# Side-chain swaps in a helical minibinder against 3-phosphoglycerate kinase

A site built from β-strands poses a mixed chemical problem: nonpolar side chains, charges and backbone groups lie close together, and a binder must cover them without leaving buried polar atoms unpaired. Here the site belonged to 3-phosphoglycerate kinase from Pseudomonadota, and the binder was a helical protein of 75 residues. All structures and outcomes below were computed predictions, not measurements, and real binding may differ.

Target sequence, possibly a single domain: MKRLCCFALSLLPLSAFAYPIEVDPQLNGTEVSYSTQDIGRDMGAILLTNLGGQAAECTAVFRNGPETPKVRKGVIQPGQNSNFTAQFGRDIIKLRIKLTCKIAK

Starting binder: SLLRHPIRIAIRIAENASVEIVEIIFTGLFRAQTIVMDLIEEQEGGELRERLEEMRSQLDGGIQTVREILHRKNQ

Backbone model:
Amino acid sequence: MKRLCCFALSLLPLSAFAYPIEVDPQLNGTEVSYSTQDIGRDMGAILLTNLGGQAAECTAVFRNGPETPKVRKGVIQPGQNSNFTAQFGRDIIKLRIKLTCKIAK
Amino acid sequence: SLLRHPIRIAIRIAENASVEIVEIIFTGLFRAQTIVMDLIEEQEGGELRERLEEMRSQLDGGIQTVREILHRKNQ
Repeated sequence: MKRLCCFALSLLPLSAFAYPIEVDPQLNGTEVSYSTQDIGRDMGAILLTNLGGQAAECTAVFRNGPETPKVRKGVIQPGQNSNFTAQFGRDIIKLRIKLTCKIAK
Repeated sequence: SLLRHPIRIAIRIAENASVEIVEIIFTGLFRAQTIVMDLIEEQEGGELRERLEEMRSQLDGGIQTVREILHRKNQ
């Protein structure tokens, strides 16, 4: 019984760090694909790939409840990847990412 | 280039490391990138911001390479 409890306890902490990540994309004609990654209890990432033929300027606003949002901005050349990451002062309960991309001049 | 050598070393280690070690390297690169992005937000412009953007771009490339290594090892 004690050894079984220890094994069960060791498995539970891994699942306790998973938090939902919600992306609200506004791609505005760009061909940007995205995926998300929970890096840790207080850090998350959105991984972007520009599948289009034109440079895309993307802005990601990361929000964790009432904490000050983190804003990341970058230009992704055709066929290239770029990552946006944010770390918060508190553990993430639900990570909300508003992703806005537009064709770069 | 401030990050070219450290990233190249990290990639070489990842190529020959266990999945668990590669995951640690992957997480560390994201942590470094988060620090760089926070610093970029503090800059209005100028040479320092340009150097930080170069570091961010190098980290993007390194993260992609390590991500591909991780995918291959999980196959």

The target presented nonpolar I39, M43, A45 and L47, a largely polar strand running from N81 to Q87, and basic K70 and R72. The binder met this surface with its second and third helices. Each candidate carried one swap and was compared with the template, the best design up to that point.

## R56->M

The swap R56->M, in helix 3, made predicted binding much weaker. Arginine had donated a hydrogen bond to the backbone of target K73 and rested against target F84, whereas methionine only grazed target N83. Methionine has no side-chain donor, which probably accounted for part of the loss.

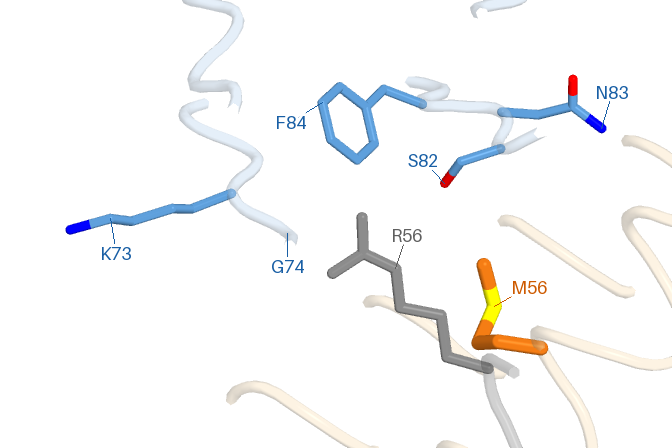
R56->M near target K73, N83 and F84, with the old side chain gray, the new one orange and target residues blue. Only one of the repeated predictions is pictured each time, with dashes for its possible hydrogen bonds; some don't hold up in repeat predictions, and the text doesn't count them.

## D60->P

D60->P, also in helix 3, was predicted to be highly deleterious. Aspartate had hydrogen-bonded to target S82 and the backbone of target N83; with proline, the binder could not be placed reliably. Proline cannot supply those bonds and may also have distorted the helix.

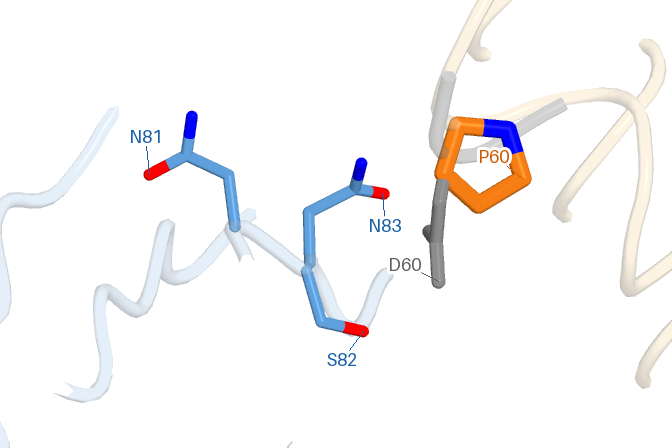
D60->P beside target N81, S82 and N83.

## Q64->Y

Predicted binding was essentially unchanged by Q64->Y, so the template stayed. Both glutamine and tyrosine lay against target N81 from helix 3, and the aromatic ring found no additional partner.

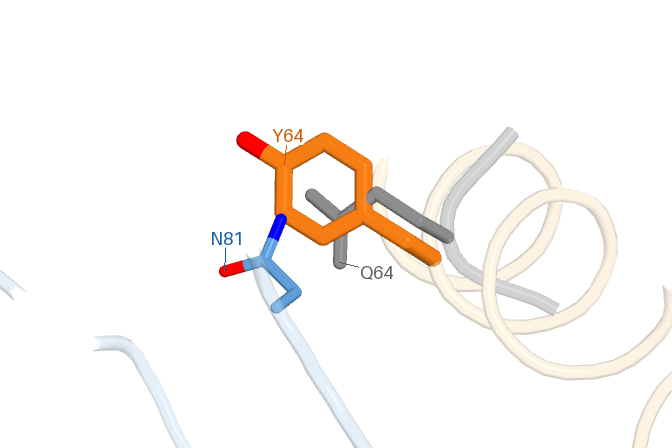
Q64->Y next to target N81.

## R56->E

The R56->E candidate was predicted to bind far worse. Glutamate gave up the contacts with target K73 and F84 and merely brushed target S82 and N83. A carboxylate cannot donate a hydrogen bond to a backbone carbonyl, so it plausibly shared methionine's shortcoming.

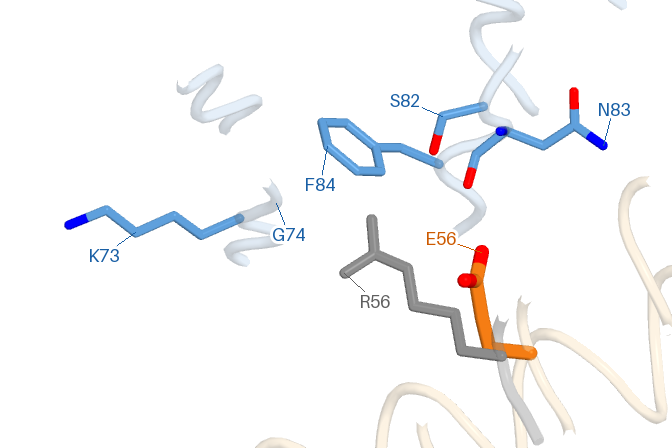
R56->E with target K73, S82, N83 and F84.

## T34->N

In helix 2, T34->N gave stronger predicted binding and was carried forward. Threonine had hydrogen-bonded to target T85 and touched target M43, A86 and Q87. Asparagine stayed against target M43 and Q87 while bonding to target R72 and to both the side chain and backbone of Q87. Its amide, which both donates and accepts, apparently reached partners that the shorter hydroxyl had not.

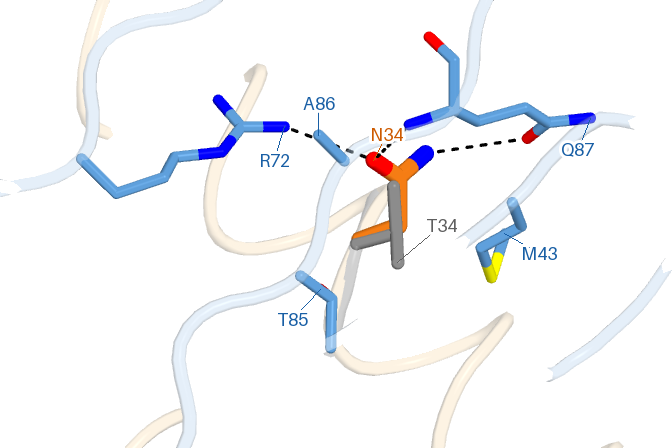
T34->N among target M43, R72, T85 and Q87.

## D60->H

With D60->H, predicted binding was weaker. In the new template, aspartate bonded to target S82 and N83. Histidine bonded to target N81 and N83 but surrendered the bonds to S82 and the N83 backbone, and binder N34 lost part of its hold on target Q87. The bulkier ring may have shifted the fit.

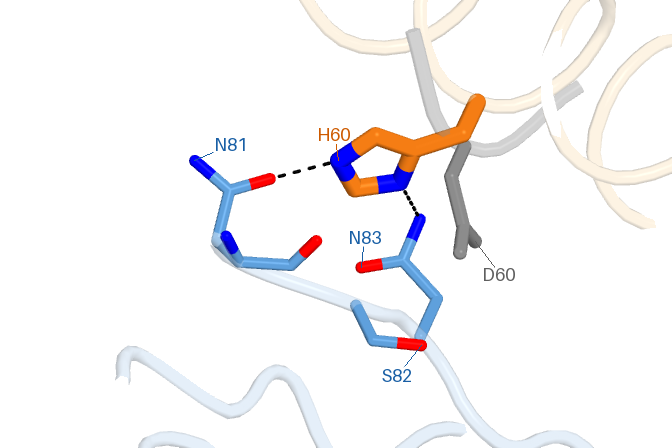
D60->H alongside target N81, S82 and N83.

## M37->N

M37->N, in helix 2, was predicted to be deleterious. Methionine had nestled against target R72 and F84. Asparagine kept the former contact and added a hydrogen bond to target T85, but both it and binder R56 lost touch with F84. The new bond probably did not repay the cost of moving an amide out of water.

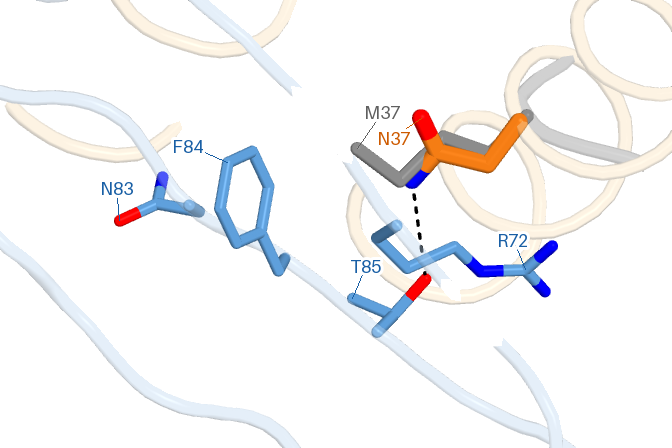
M37->N near target R72, F84 and T85.

## M37->L

The M37->L candidate was predicted to bind better and became the template. Leucine touched the same target residues as methionine, R72 and F84, so the contacts alone did not explain the gain. One possibility was that the less flexible leucine gave up less freedom on binding.

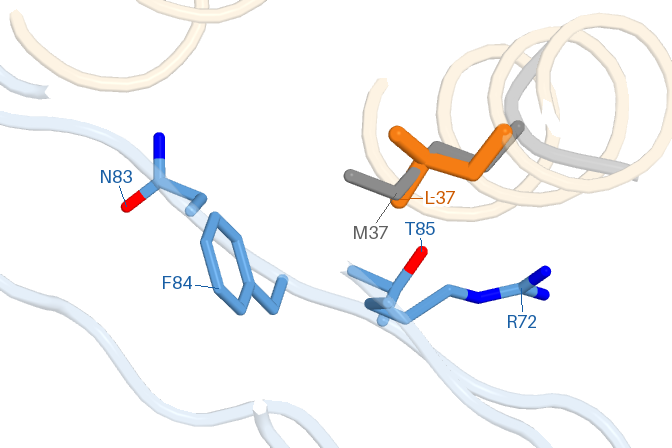
M37->L near target R72 and F84.

## F30->D

Predicted binding became far weaker with F30->D. From helix 2, the phenyl ring had spanned target I39, A45, N83 and T85, and without it no dependable bound arrangement emerged. A small, charged side chain was presumably ill suited to covering this partly nonpolar patch.

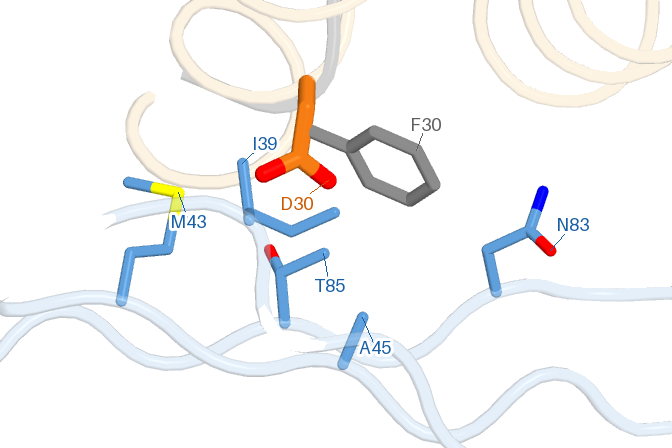
F30->D, overlaid on the earlier design's pose, with target I39, A45, N83 and T85.

## D38->P

D38->P, in helix 2, was predicted to be strongly deleterious. Aspartate had formed salt bridges with target K70 and R72, while proline scarcely reached R72. Binder N34 also lost its bonds to target R72 and the Q87 backbone. This swap could not separate the loss of charge from strain in the helix.

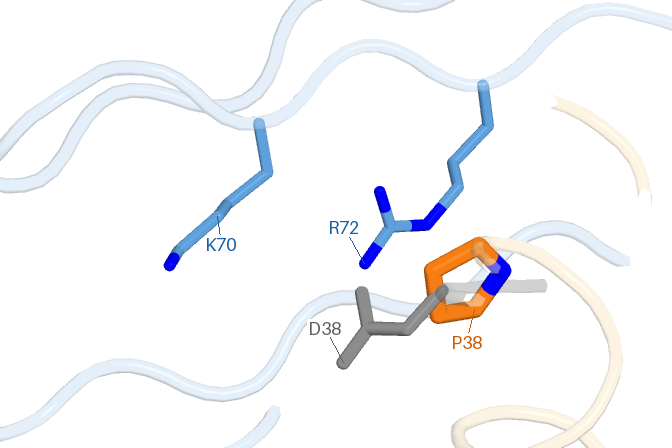
D38->P opposite target K70 and R72.

## D38->A

The D38->A candidate was predicted to bind much worse. The salt bridges to target K70 and R72 disappeared, and new contacts elsewhere did not compensate. Because alanine suits helices well, the result pointed to the missing carboxylate as a cause common to both swaps at this position.

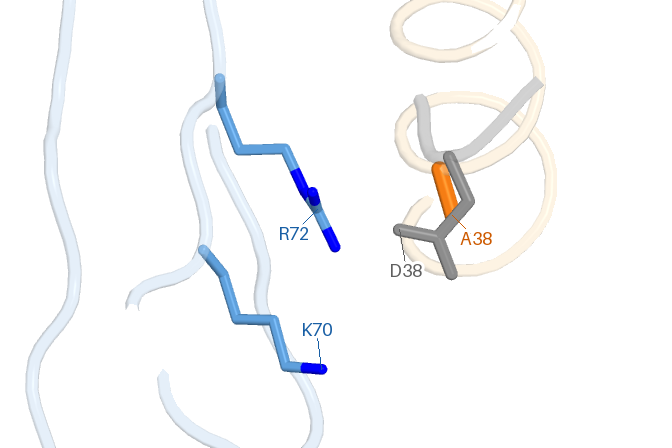
D38->A opposite target K70 and R72.

## D60->E

Lengthening the acidic side chain by D60->E weakened predicted binding. Glutamate retained the bonds to target S82 and the N83 backbone but lost the one to the N83 side chain, and binder N34 came away from target M43. With charge conserved, aspartate's shorter reach seemed to matter.

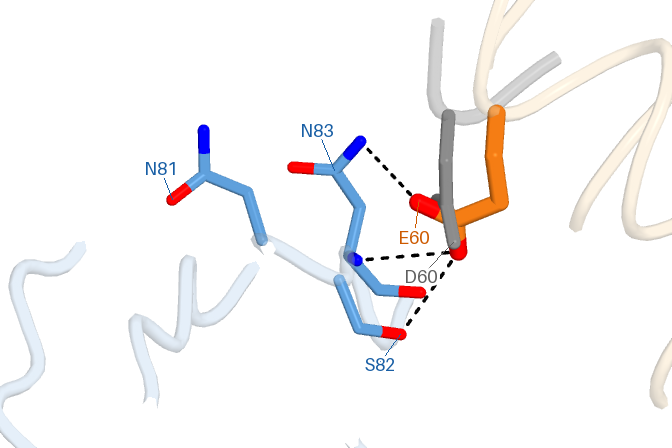
D60->E beside target S82 and N83.

## F30->G

For F30->G, predicted binding was much weaker. Glycine made only glancing contact with target I39, M43 and T85. No charge had been introduced this time, suggesting that losing the ring was costly in itself, although glycine may also have loosened the helix.

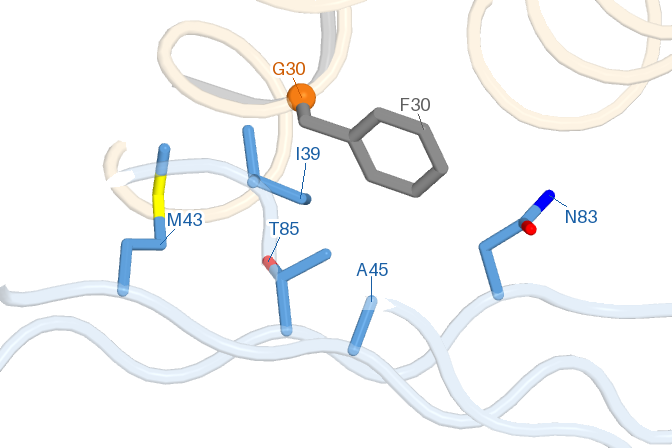
F30->G facing target I39, M43, A45 and T85.

## I63->K

I63->K, in helix 3, was predicted to be severely deleterious. Isoleucine had only skimmed target N83, yet the lysine candidate had no well-defined placement. Direct contacts did not explain so large an effect; the charge may have disturbed packing between the binder's own helices.

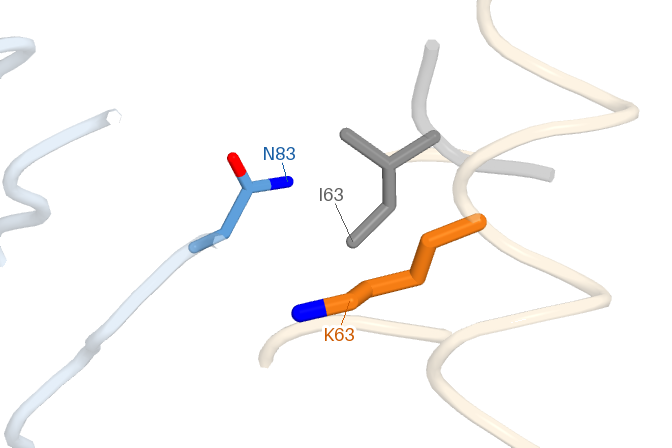
I63->K near target N83.

## R56->E on the updated template

Repeated with binder N34 and L37 in place, R56->E made predicted binding far weaker. Arginine's contacts with the target K73 backbone and F84 vanished, and glutamate found no lasting partner. The intervening swaps had apparently not relieved the dependence on arginine.

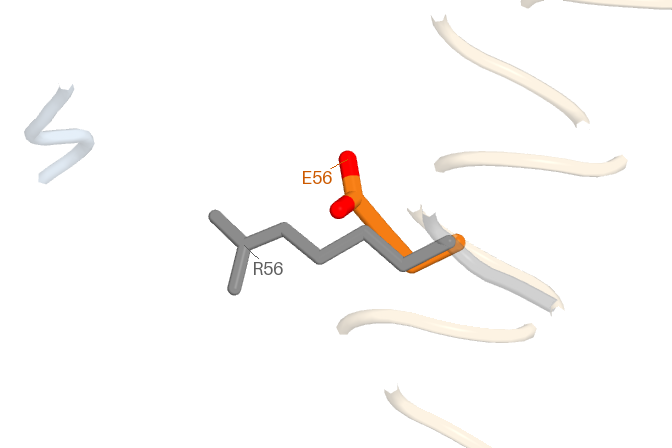
R56->E, with the old binder overlaid on the new pose and no target residue near enough to draw.

## Q33->L

Q33->L, in helix 2, was predicted to be beneficial and entered the template. Glutamine had touched target N83, whereas leucine lay across both N83 and T85. Elsewhere, binder Q64 gained a bond to target N81, while binder N34 and L37 lost some contacts. Polar residues also expose carbon surface, and covering it may have outweighed those losses.

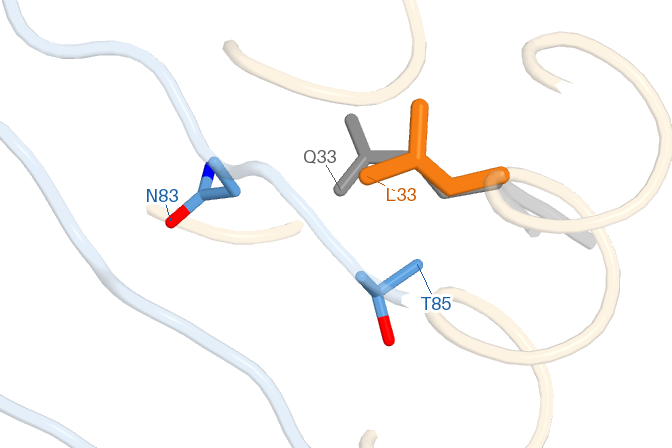
Q33->L facing target N83 and T85.

## L33->T

The swap L33->T was predicted to be neutral, and leucine was retained. Threonine hardly reached target N83 and T85, but binder N34 exchanged contacts with target Q87 for contacts with T85, and binder L37 regained target F84. These adjustments may have compensated, implying that leucine's coverage was not the only workable arrangement.

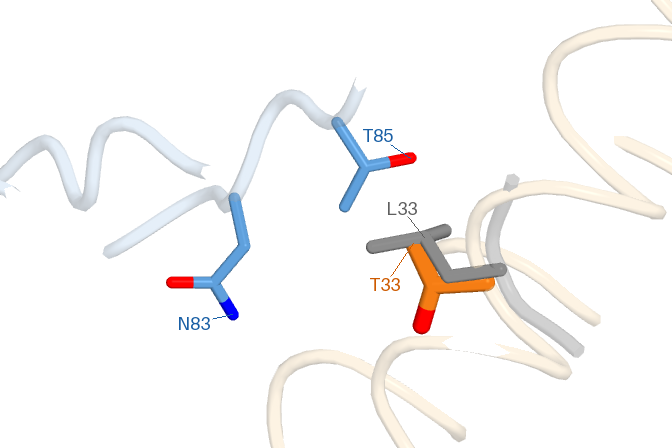
L33->T facing target N83 and T85.

## N34->R

The candidate bearing N34->R was predicted to bind far worse. Asparagine had fitted against target M43 and bonded to target R72 and the Q87 backbone; with arginine, the modelled complex became uncertain. A long cation here would probably have crowded the site and repelled target R72.

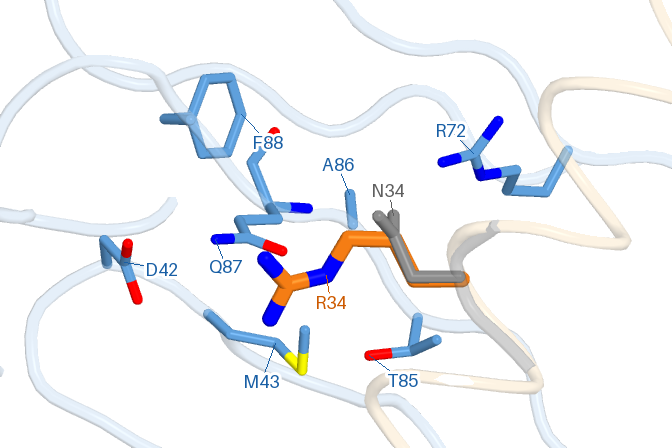
N34->R, overlaid on the earlier design's pose, among target M43, R72, T85 and Q87.

## L33->K

L33->K weakened predicted binding greatly. Leucine had covered target N83 and T85, but no trustworthy complex was obtained with lysine. Since glutamine and threonine had both been accommodated, the likely difficulty was partial burial of a charge rather than polarity itself.

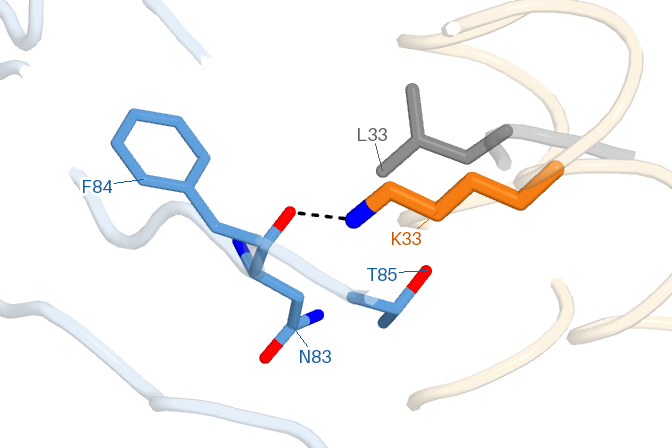
L33->K near target N83, F84 and T85.

## Q33->L + T34->N + M37->L

The best design overall combined Q33->L + T34->N + M37->L, all in helix 2, and was predicted to bind far better than the starting binder, in a confidently modelled complex.

Final binder: SLLRHPIRIAIRIAENASVEIVEIIFTGLFRALNIVLDLIEEQEGGELRERLEEMRSQLDGGIQTVREILHRKNQ

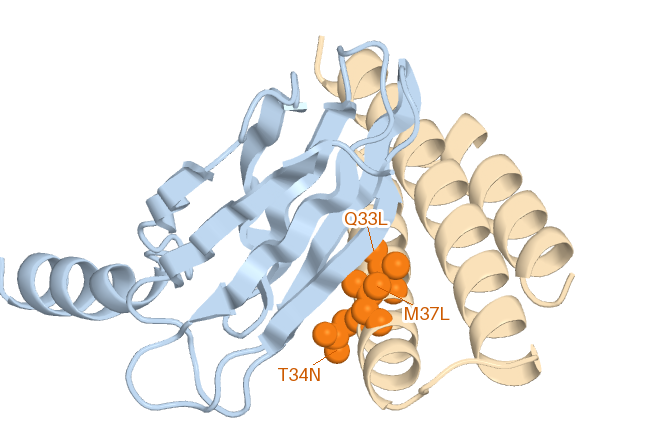
The final complex, with the target pale blue, the binder pale orange and side chains that differ from the start as orange spheres.

## What the predictions favored

On binder helix 2, the predictions favored a nonpolar group of residues beside closely matched polar ones. A large hydrophobic side chain, F30, covered target I39 and A45, and leucine at 37 lay against target R72. Position 33 accepted leucine or threonine. A compact amide at 34 linked target R72 with the Q87 backbone, while aspartate at 38 paired with target K70 and R72. Binder E41 also paired with target R72, and binder R31 with target D42, though neither was varied.

On helix 3, the preferred residues were arginine at 56, donating to the target K73 backbone, and aspartate at 60, bonding to target S82 and N83. Position 64 tolerated glutamine or tyrosine.

The modelled results argued against shrinking binder F30, removing the charge at 38, or putting methionine or glutamate at 56. They also disfavored positive charge at 33, 34 or 63, asparagine at 37, and proline at either helical position tested. At 60, even glutamate weakened predicted binding, suggesting that this target selected for side-chain length as well as chemistry.